# Designing a nanobody against YbaB

The target is the DNA-binding protein YbaB from Actinomycetes: MDSAGFTDPEVAEMVEHLTRQQEEIAQVQRSVEAMLVKGSSRGREVVATVRGTGELAEVSIDPAALRRFDAHDLGTVVTEAVNDARRRLAKASEARFAPLLAVADRLA

The starting binder is a 126-residue nanobody: QVQLVESGGGLVQAGDSLRLSCAASGRTSGTNSMGWFRQALGKEREFVAVITSSGDTTYYTDSVKGRFTISRDNAKNTVYLQMNSLKPEDTAVYYCARRDLLFDSGGRYVLSKIYWGQGTQVTVSS

The site is mostly helical, taking in target residues from Ile25 to Glu33 and Leu89 to Asp105, plus the loop at Gly52 to Gly54. Numbering is sequential along each chain and follows no antibody scheme. Nothing here is measured: structures and binding outcomes alike are computational predictions. Each variant is made from the best design so far, the incumbent, and compared with it.

## 1. Y59I and F103R

Would the Y59I, F103R variant outcompete the starting design for the target?

Result: Yes, it is predicted to, and it becomes the incumbent. The starting design has no reliable placement on the target. Now binder Ile59 in CDR2 rests on target Ala98 and Pro99, while binder Arg103 in CDR3 hydrogen-bonds to the backbone of target Thr53, which a phenylalanine side chain cannot do. Either swap could be responsible.

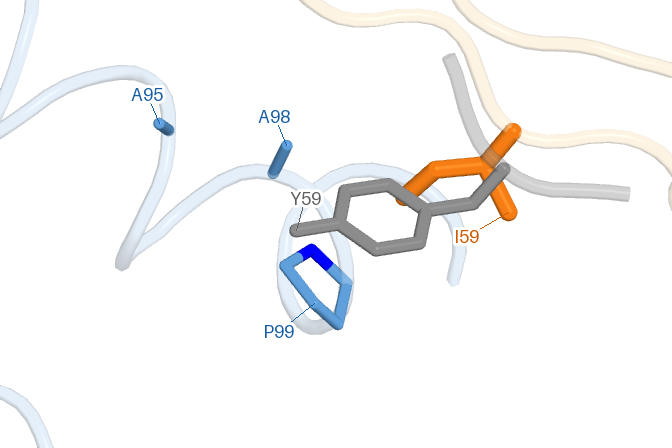
Y59I beside target Ala95, Ala98 and Pro99, with the old side chain gray, the new one orange and target residues blue. Only one of the repeated predictions is pictured each time, with dashes for its possible hydrogen bonds; the description keeps to bonds found in a majority of the models.

## 2. S53N and D56S

What do S53N and D56S, both in CDR2, do to target engagement?

Result: Engagement is predicted to weaken. Binder Asn53 keeps the serine's backbone hydrogen bond to target Glu94, but neutral Ser56 cannot replace the aspartate's salt bridge to target Lys91. That loss is the likeliest cause, though binder Arg99 also slips off target Leu101.

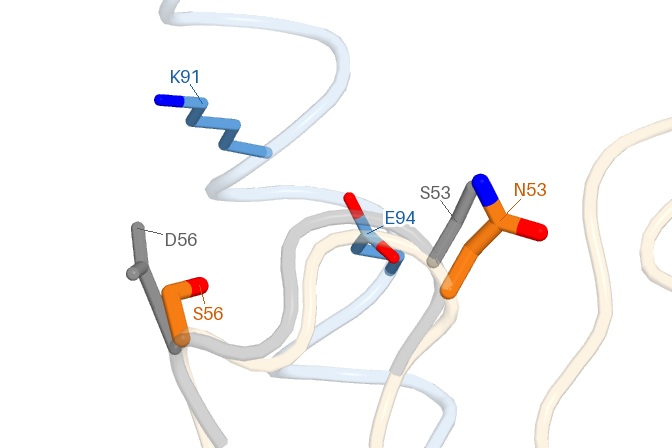
S53N and D56S with target Lys91 and Glu94.

## 3. S33R

For binding, is the S33R variant an improvement or a regression?

Result: A large predicted regression. Binder Ser33 in CDR1 only grazes target Leu101, and with arginine there the complex has no dependable pose. A long, charged side chain probably fits poorly against this nonpolar stretch of helix.

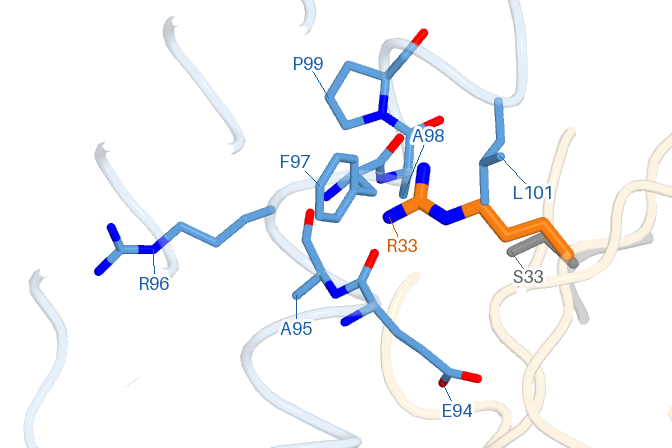
S33R laid onto the earlier design's pose, near target Phe97, Ala98 and Leu101.

## 4. L101F

Is the L101F variant a gain or a loss for binding?

Result: Seemingly neither; the prediction is a wash, and the incumbent stays. Leucine and phenylalanine at this CDR3 position both lie against target Phe97. Elsewhere, binder Ser53 and Ser54 gain hydrogen bonds to target Glu94, while binder Arg108 loses its salt bridge to target Glu33. Such changes may offset each other.

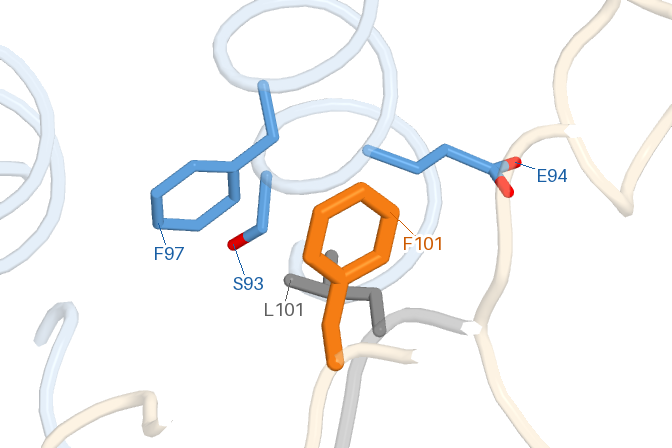
L101F with target Ser93, Glu94 and Phe97.

## 5. L101S, Y109H and L111E

Do L101S, Y109H and L111E make the binder hold the target better?

Result: No, predicted binding is far worse, with no credible pose. In the incumbent, all three CDR3 residues touch target Phe97. Binder Tyr109 also covers target Val32 and Ser93, and binder Leu111 meets target Ile25 and Leu100. Polar or charged replacements probably strip this hydrophobic patch of its partners.

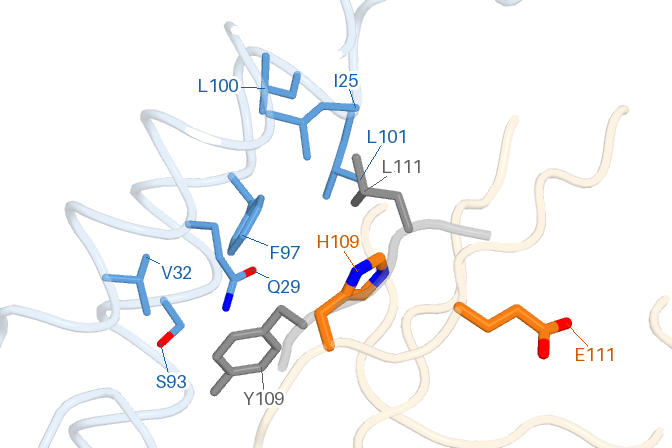
Y109H and L111E laid onto the earlier design's pose, near target Ile25, Val32, Phe97 and Leu100.

## 6. N32Y, T52D and I114A

If you tried N32Y, T52D and I114A, what would you anticipate for binding?

Result: A steep predicted decline, and the placement becomes uncertain. Binder Thr52 in CDR2 sits against target Glu94, so aspartate there could bring repulsion. Binder Asn32 has no steady contact to lose, and binder Ile114 only brushes the target around Leu101, but either swap might disturb its loop.

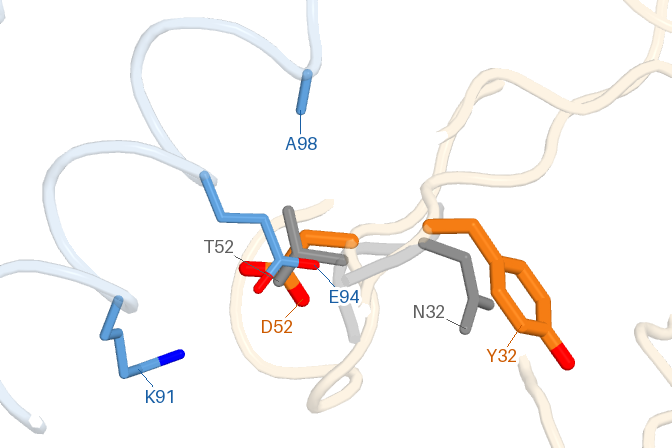
T52D and N32Y with target Lys91, Glu94 and Ala98.

## 7. S33Q and R99K

Would the S33Q, R99K variant outcompete the incumbent?

Result: No, it is predicted to lose, and no trustworthy pose emerges. Binder Arg99 in CDR3 lies on target Leu101 and hydrogen-bonds to the backbone of target Leu100; lysine keeps the charge but changes the bonding geometry. Glutamine at binder position 33 may be too long, as arginine seems to be.

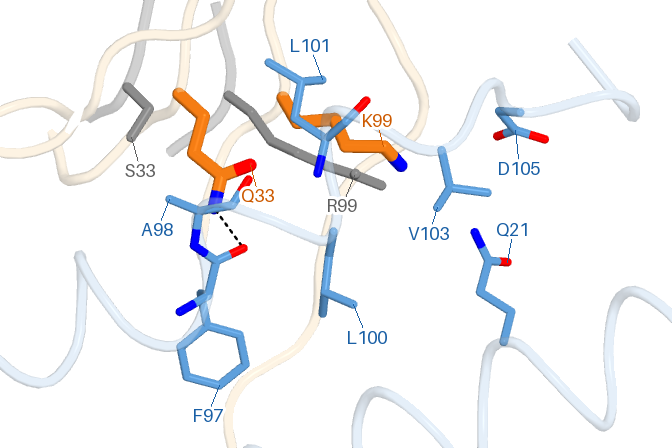
R99K and S33Q with target Ala98, Leu100 and Leu101.

## 8. D56P, R108Y and L111M

What consequence do D56P, R108Y and L111M have for engagement?

Result: Much weaker predicted engagement, without a convincing pose. The swaps remove the charges that pair binder Asp56 with target Lys91 and binder Arg108 with target Glu33. Methionine is a milder change, keeping binder position 111 hydrophobic, so the lost salt bridges are the stronger suspects.

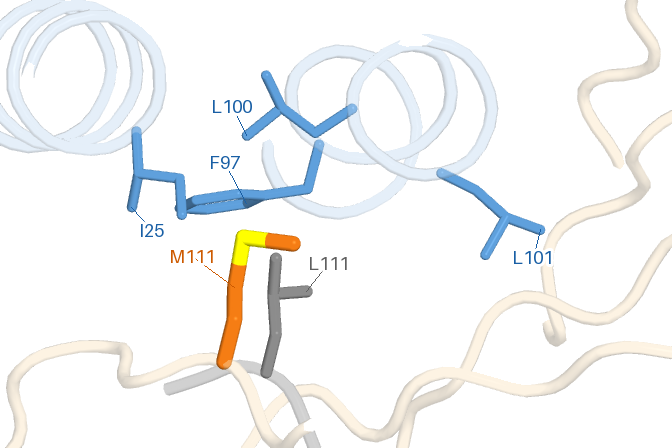
L111M with target Ile25, Phe97, Leu100 and Leu101.

## 9. I59M and R108E

Is the I59M, R108E variant an improvement or a regression?

Result: A predicted regression. Binder Glu108 puts a negative charge next to target Glu33, where arginine makes a salt bridge. Binder Met59 keeps target Pro99 but lets go of Ala98. Charge repulsion is the readiest explanation, though reduced packing may contribute.

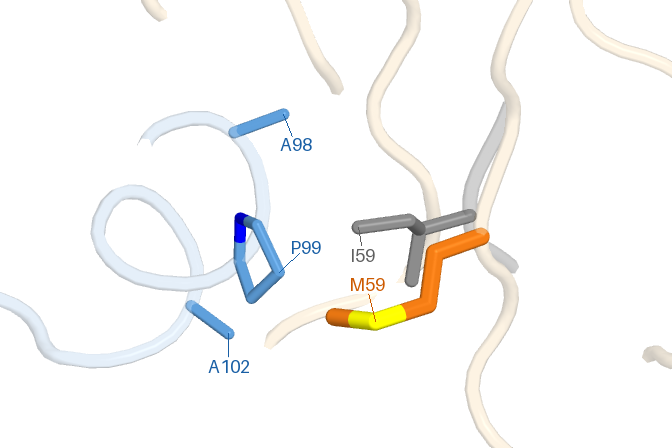
I59M with target Ala98, Pro99 and Ala102.

## 10. T31S and V50I

Would you call the T31S, V50I variant a gain or a loss?

Result: A predicted gain, and both swaps carry forward. Binder Ser31 in CDR1 preserves the threonine's hydrogen bond and packing with target Glu94. In CDR2, binder Val50 only skims target Ala98, whereas the longer isoleucine reaches target Leu101 and Ala102, plausibly filling a hydrophobic gap. Binder Ser53 and Ser54 also gain hydrogen bonds to target Glu94.

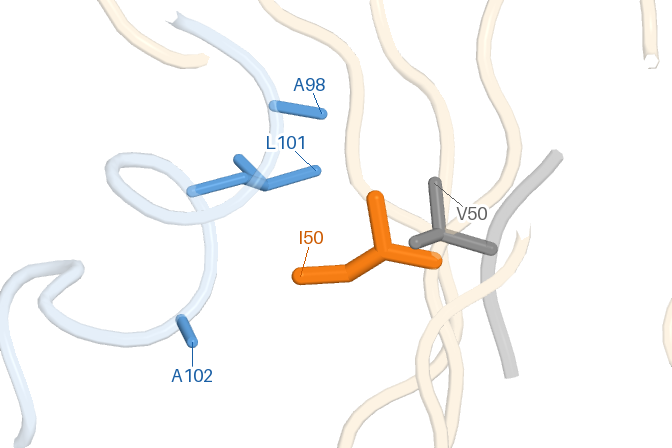
V50I with target Ala98, Leu101 and Ala102.

## 11. S31I, S33V and I50V

Do S31I, S33V and I50V strengthen binding?

Result: No, the variant is expected to bind worse. Binder Ile31 touches target Ala90 and Glu94 but has no hydroxyl to bond with the glutamate, and binder Val50 falls short of target Ala102. Binder Val33 sits more snugly than serine on target Ala98 and Leu101, apparently without making up the difference.

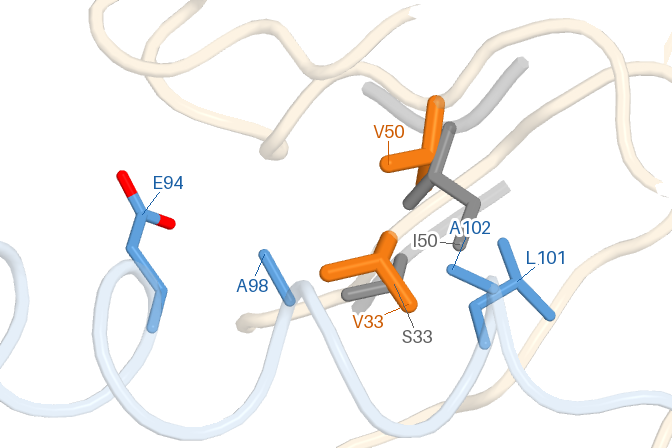
I50V and S33V with target Glu94, Ala98, Leu101 and Ala102.

## 12. R99Q, V110N and K113P

What would you anticipate from R99Q, V110N and K113P, all in CDR3?

Result: A predicted improvement, giving a new incumbent. Binder Arg99 by now only skirts the target, as does its replacement, and positions 110 and 113 make no steady contact before or after. Framework Arg45 of the binder gains a salt bridge to target Asp105. The swapped residues' own contacts do not explain the gain; a change in loop shape might.

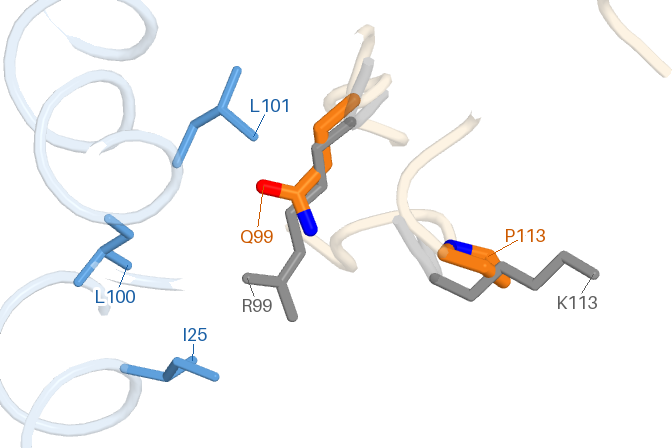
R99Q and K113P with target Ile25, Leu100 and Leu101.

## 13. Q99S and R103L

Would the Q99S, R103L variant beat the incumbent?

Result: No, it would be expected to lose. Binder Ser99 makes the same glancing contact with target Leu101 as glutamine. Binder Leu103, however, cannot donate the arginine's hydrogen bond to the backbone of target Thr53. That probably matters most, although binder Leu111 also shifts from target Ile25 to Leu100.

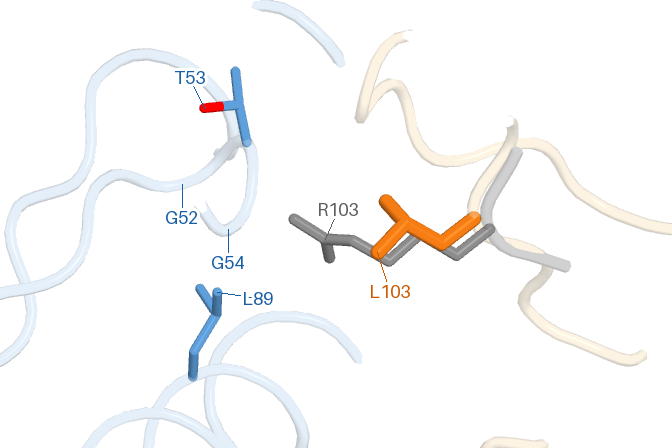
R103L with target Gly52, Thr53, Gly54 and Leu89.

## 14. Y109I

How does Y109I affect target engagement?

Result: Predicted engagement is stronger, and the swap is kept. In CDR3, binder Ile109 retains the backbone hydrogen bond to target Gln29 and the contact with Phe97, while giving up the tyrosine's contacts with Val32 and Ser93. Binder Asn110 now hydrogen-bonds to target Gln29 too. The smaller side chain may let the loop settle better despite covering less surface.

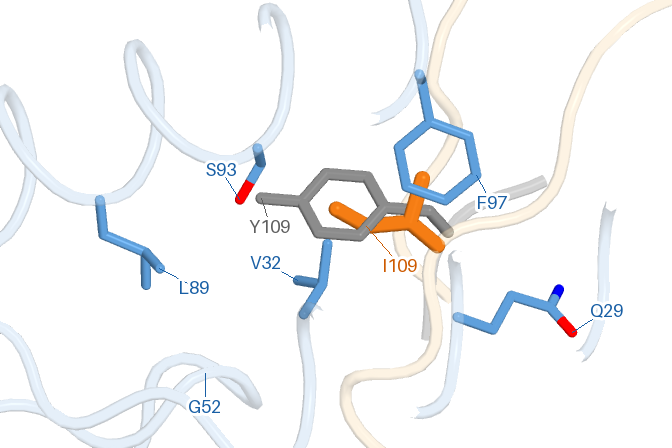
Y109I with target Gln29, Val32, Ser93 and Phe97.

## 15. G106S

Is the G106S variant an improvement or a regression?

Result: Neither; it is predicted to perform on par, so the incumbent stands. Glycine and serine at this CDR3 position both make only fleeting contact with target Thr53. The added hydroxyl finds no steady partner on the target.

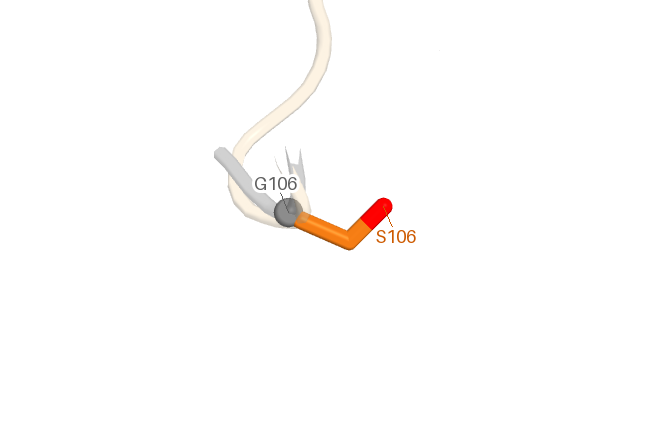
G106S, with no target residue close enough to be drawn.

## 16. I109F

Is the I109F variant a gain or a loss for binding?

Result: A predicted loss. Binder Phe109 recovers the contacts with target Val32 and Ser93, but binder Asn110 loses its hydrogen bond to target Gln29. Like tyrosine, phenylalanine trails isoleucine, which suggests that ring bulk is the drawback rather than tyrosine's hydroxyl.

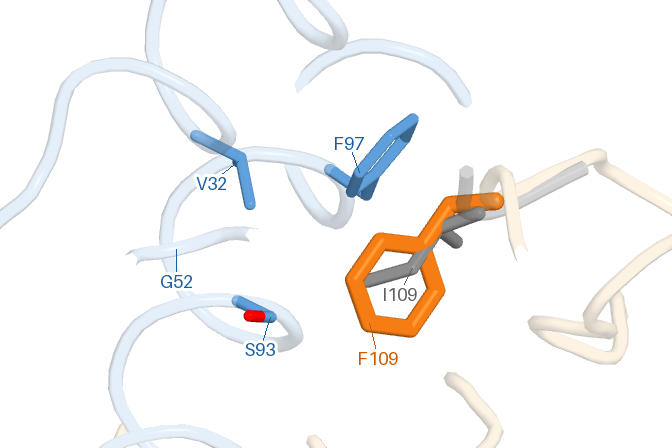
I109F with target Val32, Gly52, Ser93 and Phe97.

## 17. S31T, I109Y and N110V

Do S31T, I109Y and N110V make the binder bind better?

Result: No, computed binding is far worse. All three swaps restore starting residues. Binder Tyr109 regains broad packing and a hydrogen bond to target Ser93. Yet binder Thr31 no longer bonds to target Glu94, binder Val110 loses target Gln29, and binder Arg103 releases the backbone of target Gly52. Those losses may compound the cost of the ring.

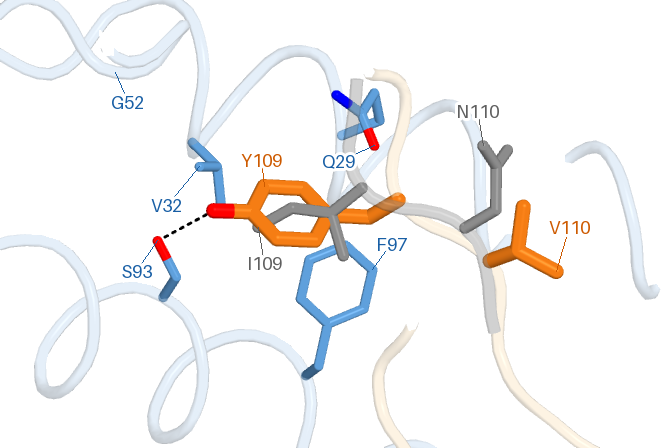
I109Y and N110V with target Gln29, Val32, Ser93 and Phe97.

## 18. S33V, I109Y and L111V

If you tried S33V, I109Y and L111V, what outcome would you anticipate?

Result: A predicted decline. Binder Val33 adds packing on target Ala98 and Leu101, binder Tyr109 adds target Val32 and Ser93, and binder Val111 still meets target Ile25 and Phe97. The contacts do not explain the drop, though it fits the earlier preference for isoleucine at 109.

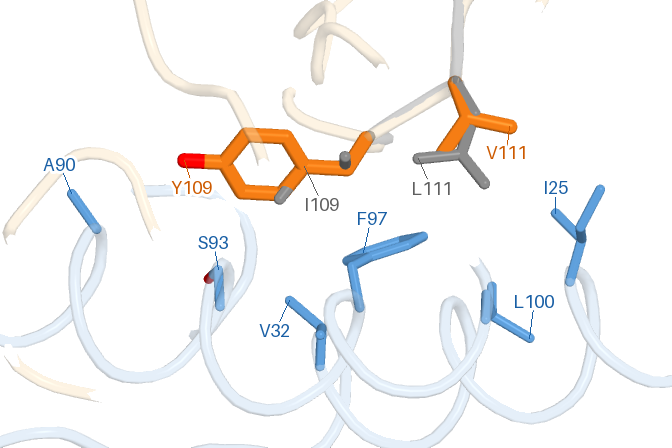
I109Y and L111V with target Ile25, Val32, Ser93 and Phe97.

## The final design

The best design is variant 14: QVQLVESGGGLVQAGDSLRLSCAASGRTSGSNSMGWFRQALGKEREFVAIITSSGDTTIYTDSVKGRFTISRDNAKNTVYLQMNSLKPEDTAVYYCARQDLLRDSGGRINLSPIYWGQGTQVTVSS

It carries T31S, V50I, Y59I, R99Q, F103R, Y109I, V110N and K113P. It has a confidently modelled interface and is predicted to bind far better than the starting design.

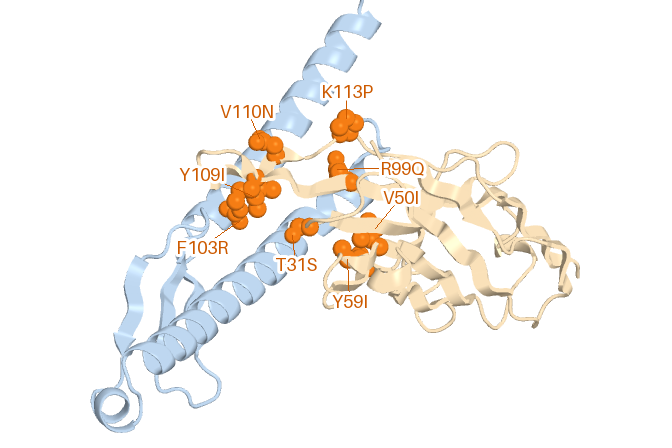
The final complex, with the target pale blue, the binder pale orange and side chains that differ from the start as orange spheres.

## What this target wants

The predictions favor hydrophobic side chains along the target's helical face. Binder Leu101, Ile109 and Leu111 gather around target Phe97, and binder Ile59 covers target Ala98 and Pro99. Binder Ile50, helped by Ile114 and framework Phe37 and Phe47, covers target Leu101 and Ala102. Isoleucine is preferred to a ring at binder position 109, while 101 tolerates phenylalanine.

Around this core, the predictions favor matched polar partners. Binder Asp56, Arg108 and Arg45 pair with target Lys91, Glu33 and Asp105, respectively. Small hydroxyl side chains at binder positions 31, 53 and 54 bond to target Glu94. Binder Arg103 reaches the backbone of target Gly52 and Thr53, and binder Asn110 bonds to target Gln29.

They disfavor arginine at binder position 33 and, on evidence from combined swaps, polar replacements around target Phe97, broken salt bridges, and acids facing target Glu33 or Glu94. Extra packing alone does not reliably improve predicted binding.